The binder in this study covers a patch of the bacterial transcriptional regulator MntR made up of helix, strand and connecting loops.

The target's sequence is MNNNDFHTFSEYMKKEDNSLTASMEDYLEMIYRLSVNSGFTRIHELSDALNVQPPSATRMVQKLAELHFLKYEKYGVIMLEENGKVMGRSLLKRHNTIEALLRVLGVSEKAVLIETEKMEHTISDETIKCFEKYINFTENNPDIVTKYNAYKSSKT

The starting design, a 67-residue minibinder, is DEERDERQRQLIRFGFRYLYLLLKRGNHRAARRIARAILEFARTTVRNPDMAESALRNARYFLREIQ

In silico complex, binder last:
């Protein structure tokens, strides 16, 4: 490290760790989604879905395989291992929870998609659990949602 | 119906896992038989169109690549 630009080396490591974690999370979530019907996906399906070049997808998939989240097999087959399935399912649930909250609050469908992608890699597990509880509360108390929607429709 | 779709999805997933295990053991003839069985199931029995299309595409992929 250099002089005084890295007095807080911990902050630097957080930035690098977050970036790498977000990319891995995007890959694991997408592999989970693409695997739903057949139990696997292929490298070209994944690269198309993520809008990345196949060599880039291959490098990340190989890294995730080294970390034991998936197996990269013959015929370009990608199969999630148990840890990868658990993580992918959790990431998809996190994604869906954020979307549901934003919709309840009245965020437009276009903005929901964009804002969910921005939020899903940075919001803490504690915050997500609170979002889940609030969504469950509104589902069990639909009059709350009705009152809120009436409030939003008022000319104020 | 959602229960029917879930049962059909689990059968497809089981079929491809079995197909892949046969490939790993080098039993290409049995793997091709399983791929054809999945293809026929998808053509005649699977009701969800997206599920059927996925199964057909993947079964044909294996039939092409094993040969």
């Amino acid at each position: 490290m250099n002089n005084n630009d890295f007095h807080t080396f911990s902050e630097y490591m957080k930035k690098e760790d977050n970036s790498l974690t977000a990319s891995m999370e995007d890959y694991l979530e997408m592999i989970y989604r693409l695997s739903v019907n057949s139990g696997f996906t292929r490298i070209h399906e994944l690269s198309d879905a993520l809008n990345v070049q196949p060599p880039s997808a291959t490098r990340m998939v190989q890294k995730l395989a080294e970390l034991h989240f998936l197996k990269y097999e013959k015929y370009g087959v990608i199969m999630l291992e148990e840890n990868g399935k658990v993580m992918g399912r959790s990431l998809l649930k996190r994604h869906n929870t954020i979307e549901a909250l934003l919709r309840v609050l009245g965020v437009s469908e276009k903005a929901v998609l964009i804002e969910t992608e921005k939020m899903e890699h940075t919001i803490s597990d504690e915050t997500i659990k609170c979002f889940e509880k609030y969504i469950n509360f509104t589902e069990n108390n639909p009059d709350i949602v009705t009152k809120y929607n009436a409030y939003k429709s008022s000319k104020t | 119906d959602e229960e029917r779709d879930e049962r059909q999805r689990q059968l497809i997933r089981f079929g491809f896992r079995y197909l892949y295990l046969l490939l790993k053991r080098g039993n290409h003839r049995a793997a091709r038989r399983i791929a054809r069985a999945i293809l026929e199931f998808a053509r005649t029995t699977v009701r969800n169109p997206d599920m059927a299309e996925s199964a057909l595409r993947n079964a044909r992929y294996f039939l092409r690549e094993i040969q």

Every structure and every effect on binding described here is computed, not measured. Each variant is made from the parent, the best design so far, and replaces it only if predicted to bind better. Swaps always refer to binder residues.

The starting design has no reliable placement on MntR, so Arg9, in its first helix, has no known partner. Is the R9F variant predicted to bind more tightly? No, less tightly. It too lacks a dependable pose, so no contacts explain the drop.

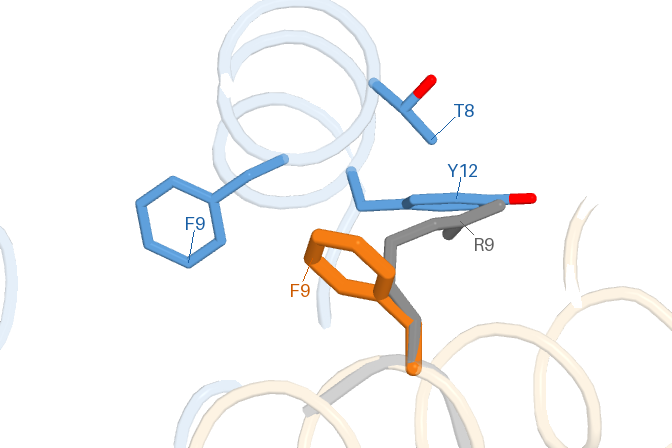
R9F near target Thr8, Phe9 and Tyr12, with the old side chain gray, the new one orange and target residues blue, as in all close-ups. Dashes in these pictures mark polar contacts in a single prediction; some don't hold up in repeat predictions, and the text doesn't count them.

D50E and S54N change third-helix residues that likewise have no known partners. How does this variant stack up against the parent on predicted binding? Ahead of it, and both swaps are kept. A definite pose appears: Glu50 grazes target Asn37, while Asn54 rests against Asn37 and hydrogen-bonds to Ser38. The longer amide may help anchor this polar loop, though neither swap is tested alone.

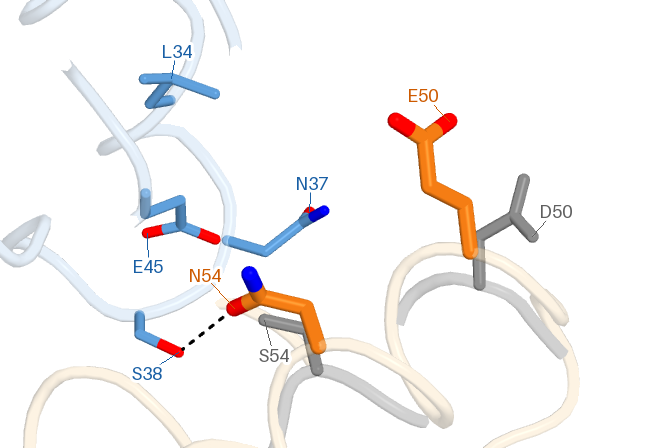
D50E and S54N with target Leu34, Asn37, Ser38 and Glu45.

In the third helix, Arg57 forms a salt bridge with target Glu45 but lies near the like-charged Arg42. Binder Tyr61 leans on target Arg42 and Tyr75, hydrogen-bonding to the latter's backbone. In the model, does R57K with Y61N tighten or loosen the complex? It loosens it greatly, leaving no trustworthy pose. Lysine preserves the charge, so the lost ring is the likelier, though unproven, cause.

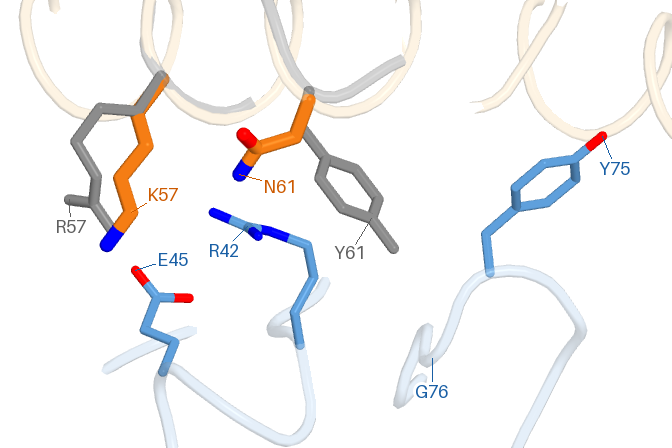
R57K and Y61N with target Arg42, Glu45 and Tyr75.

First-helix Phe16 sits against target Ser38 and Phe40, while Asn54 holds Asn37 and Ser38. Is the F16Y, N54E variant expected to bind more tightly than the parent? No, far less tightly, and its placement becomes uncertain. Either an added hydroxyl or a carboxylate unable to donate hydrogen bonds could be responsible.

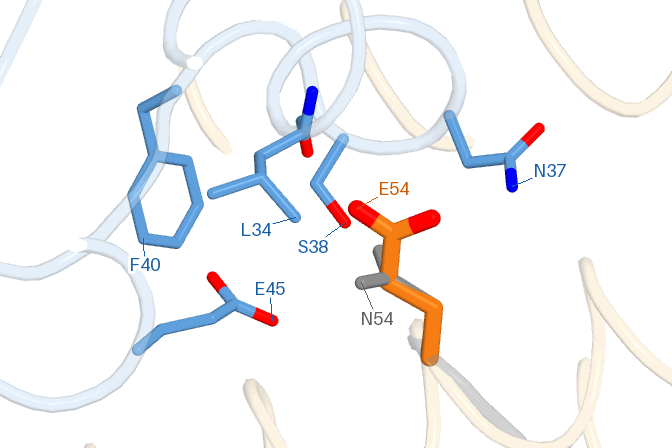
N54E with target Asn37, Ser38, Phe40 and Glu45.

Third-helix Asn58 hydrogen-bonds to target Ser38 and Arg42 and touches Phe40. How does N58W compare with the parent on modelled binding? Far behind, with no settled pose. A bulky indole probably cannot fit where the small amide links these polar partners.

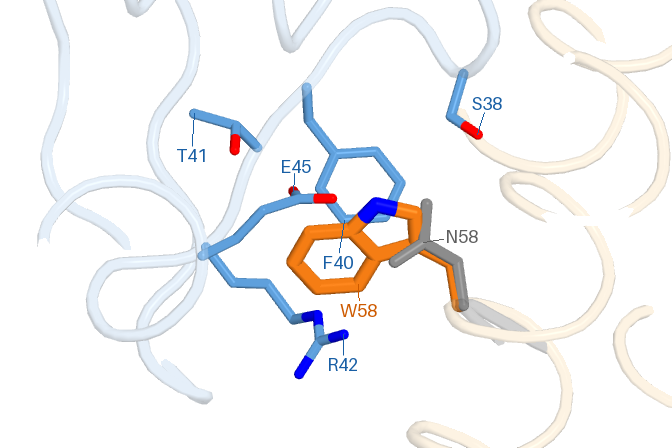
N58W with target Ser38, Phe40 and Arg42.

One turn beyond Phe16 and its contacts with target Ser38 and Phe40, Tyr20 lies against target Glu73 and Met79, hydrogen-bonding to the glutamate. Does F16E with Y20I tighten or loosen the computed complex? It loosens it sharply, and no clear pose survives. Removing both rings and putting a charge beside target Phe40 plausibly spoils the packing.

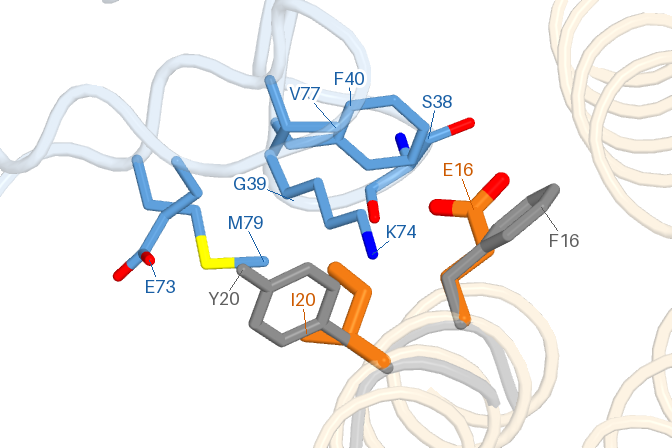
F16E and Y20I with target Ser38, Phe40, Glu73 and Met79.

First-helix Arg13 hydrogen-bonds to the backbone of target Val36 and lies along Val36, Ser38 and Gly39. Is R13N predicted to bind more tightly than the parent? No, much less tightly, and the model cannot place it reliably. Asparagine can donate hydrogen bonds but is probably too short to reach.

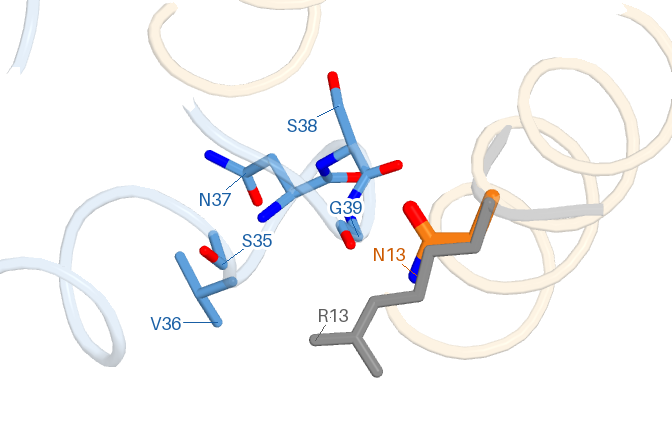
R13N with target Val36, Ser38 and Gly39.

First-helix Ile12 only brushes target Asn37 and Ser38, while Tyr20 engages Glu73 and Met79. Where does the I12S, Y20T variant stand on predicted binding? Far behind the parent, without a dependable pose. Threonine's shorter reach toward the target's strands may matter most, but the swaps are not separated.

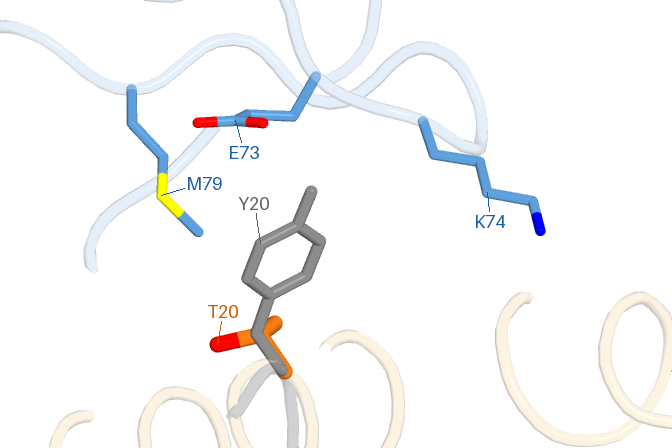
Y20T with target Glu73, Lys74 and Met79.

Arg47, in a binder loop, has no steady partner, and Arg57 sits between attractive Glu45 and repulsive Arg42 on the target. In the model, does R47T with R57E tighten or loosen the complex? It tightens it greatly, and this variant becomes the parent. Neither new residue makes a lasting contact here. Relief of the repulsion from Arg42 may outweigh the lost salt bridge, although R47T could also contribute.

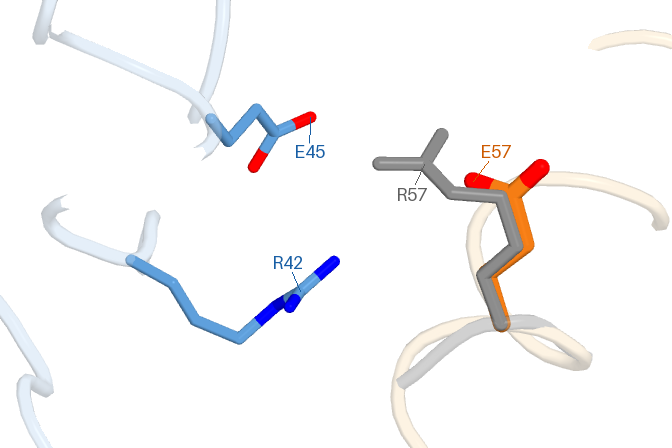
R57E with target Arg42 and Glu45.

Third-helix Ala55 just reaches target Ser38. Is A55L expected to bind more tightly than the parent? No, less tightly. Leucine presses against target Asn37 and Ser38, while binder Asn54 gives up its Ser38 bond and Asn37 packing for hydrogen bonds to Asn37 and Glu45. The added bulk seems to push its neighbor out of a better arrangement.

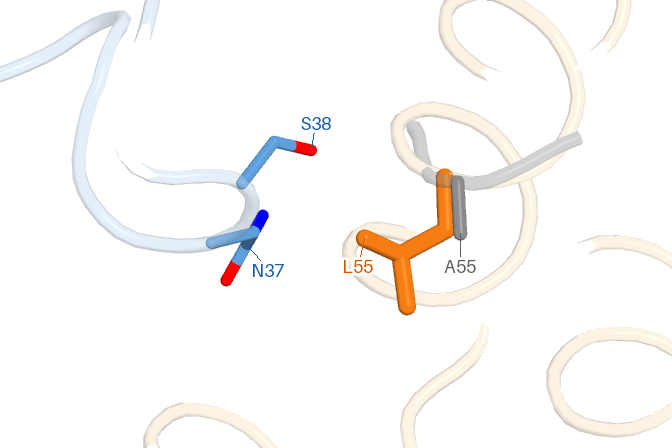
A55L with target Asn37 and Ser38.

Arg13 bonds to the target's Val36 backbone and touches Ser38 and Gly39, while Tyr61 meets Arg42 and Tyr75. How does the R13F, Y61M variant stack up on computed binding? Far behind the parent, with its placement in doubt. Neither replacement side chain can donate the old backbone hydrogen bond, and either loss might suffice.

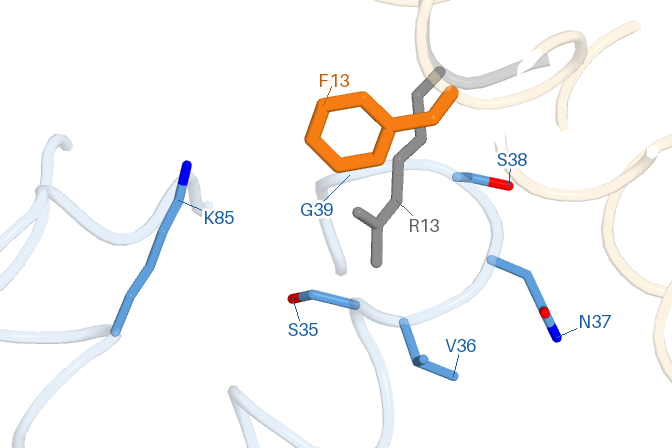
R13F with target Val36, Ser38 and Gly39.

Arg13 holds the target loop at Ser38 and Gly39, and Tyr20 covers Glu73 and Met79. Does R13L with Y20A tighten or loosen the modelled complex? It loosens it severely, leaving no convincing pose. Leucine offers no donor and alanine little surface, so both first-helix anchors probably suffer.

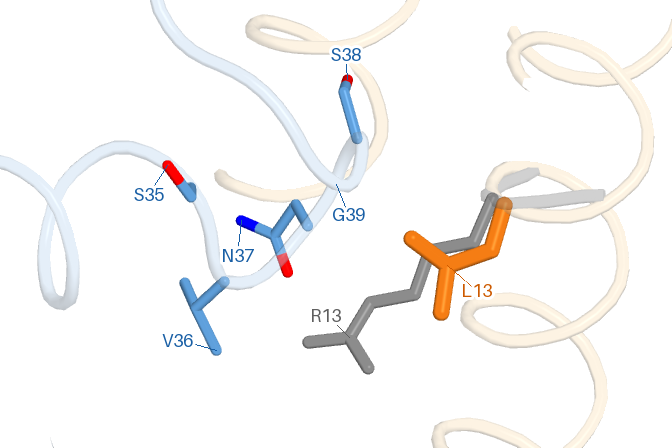
R13L with target Val36, Ser38 and Gly39.

Arg9 now rests on target Asn37 and hydrogen-bonds to it, while Ile12 skims Asn37 and Ser38. Is the R9K, I12V variant predicted to bind more tightly than the parent? No, far less tightly. Lys9 still touches Asn37 but without the hydrogen bond, Val12 keeps the light contacts, and Arg13 gains a bond to the target's Ser35 backbone. The missing Asn37 bond may matter, though these modest changes hardly explain so large a drop.

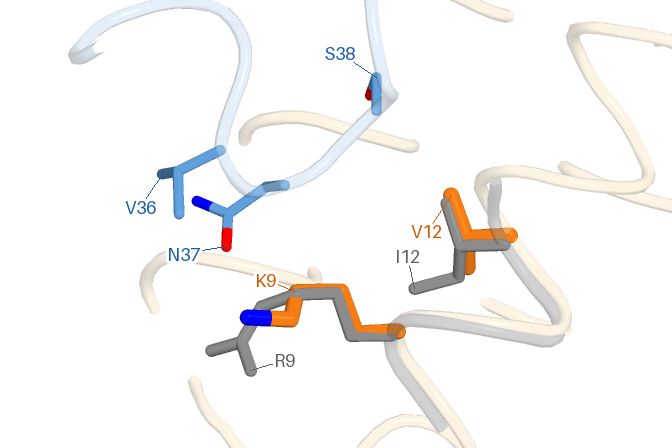
R9K and I12V with target Val36, Asn37 and Ser38.

R9S changes only that arginine, the partner of target Asn37. How does it compare with the parent on predicted binding? Far behind, with no reliable pose. Serine presumably cannot span the gap, suggesting that arginine's length and donor groups both help.

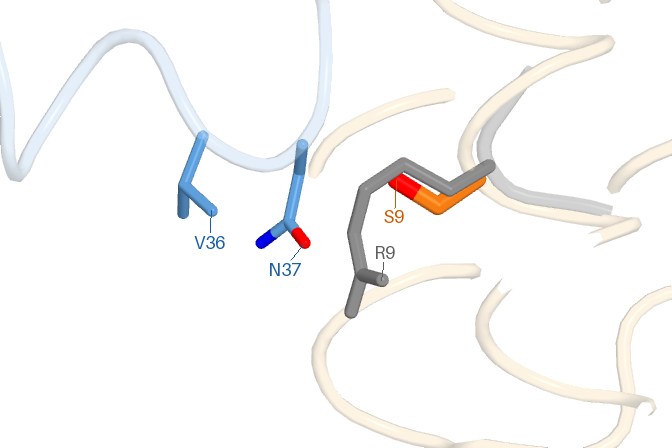
R9S with target Val36 and Asn37.

Phe16 contacts target Ser38 and Phe40, and Leu23, further along the first helix, contacts Tyr75. In the model, does F16W with L23M tighten or loosen the complex? It loosens it greatly. Both new residues retain those partners, Trp16 adds a hydrogen bond to Ser38, and binder Arg13 and Ile66 gain contacts with the target's Ser35 backbone and Tyr75, respectively. The contacts do not explain the loss.

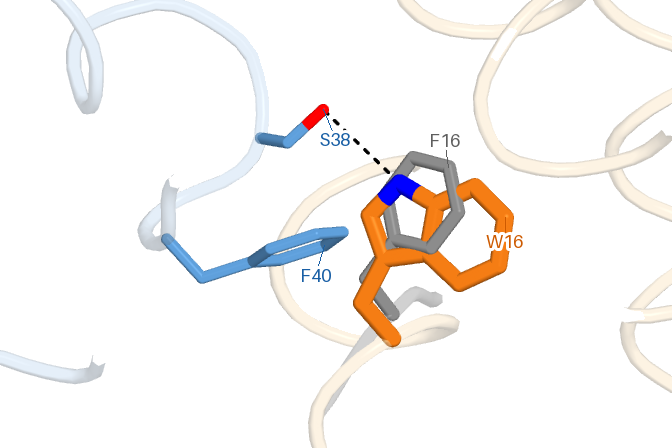
F16W with target Ser38 and Phe40.

R13D puts an acid in place of the arginine that bonds to the target's Val36 backbone. Is it expected to bind more tightly than the parent? No, far less tightly, and its pose is unresolved. Aspartate is short and would likely repel a backbone carbonyl. Like the other replacements here, it lacks arginine's combination of reach and hydrogen-bond donors.

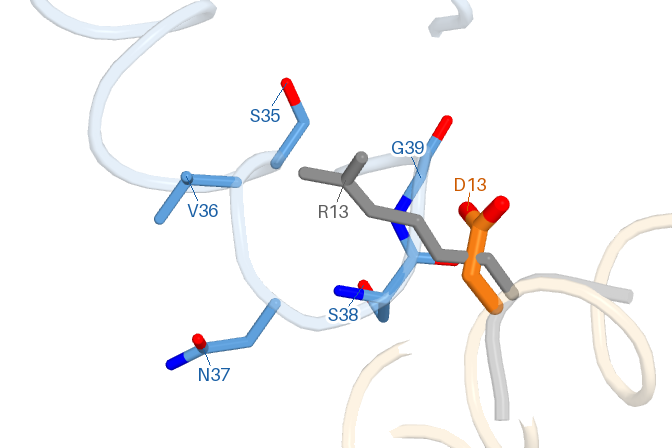
R13D with target Val36, Ser38 and Gly39.

Y20F removes the hydroxyl from the tyrosine that touches target Met79 and hydrogen-bonds to Glu73. How does this variant stack up on predicted binding? Ahead of the parent, and the swap is kept. Phe20 nestles against target Phe40, Val77 and Met79. Binder Lys24 gains a salt bridge with Glu73, Ile12 settles on Ser38, and Phe62 reaches Tyr75. The ring apparently matters more than the hydroxyl, consistent with the losses in variants carrying isoleucine, threonine or alanine here.

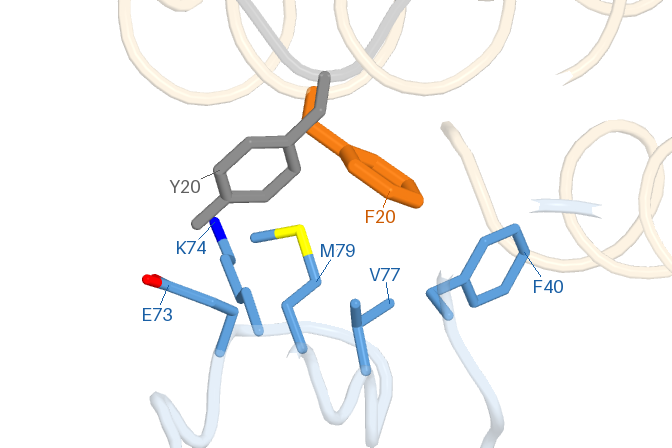
Y20F with target Phe40, Glu73, Val77 and Met79.

The best design overall carries D50E, S54N, R47T, R57E and Y20F. It is predicted to bind far better than the start, with a confidently modelled interface in which Glu57 now forms a salt bridge with target Arg42.

Its sequence is DEERDERQRQLIRFGFRYLFLLLKRGNHRAARRIARAILEFARTTVTNPEMAENALENARYFLREIQ

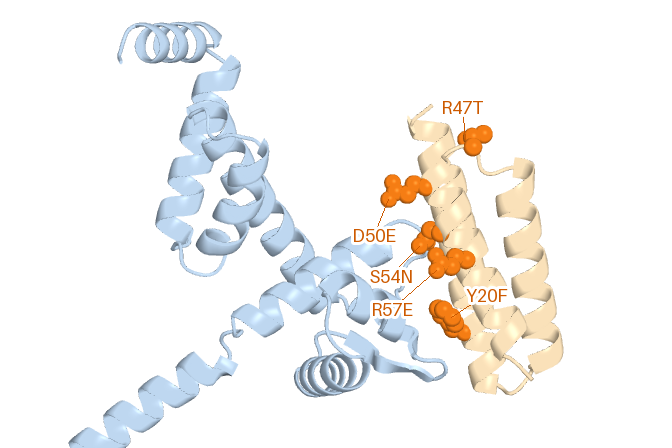
The final complex, with the target pale blue, the binder pale orange and side chains that differ from the start as orange spheres.

Against MntR, the predictions favor long hydrogen-bond donors and compact amides around the target's Val36 to Gly39 stretch: binder Arg9 and Arg13 on one helix, Asn54 and Asn58 on the other. They favor binder Phe16, Phe20 and Phe62 over the hydrophobic patch of target Phe40, Val77 and Met79, with binder Leu23 and Tyr61 meeting target Tyr75. At the edges, they favor complementary charges, with binder Glu57 facing Arg42 and Lys24 facing Glu73. Some of these preferences rest only on paired swaps or modelled contacts. The predictions argue against replacing the arginines at 9 and 13, adding bulk at 55 or 58, and probably removing the rings at 16, 20 and 61 or placing positive charge beside target Arg42.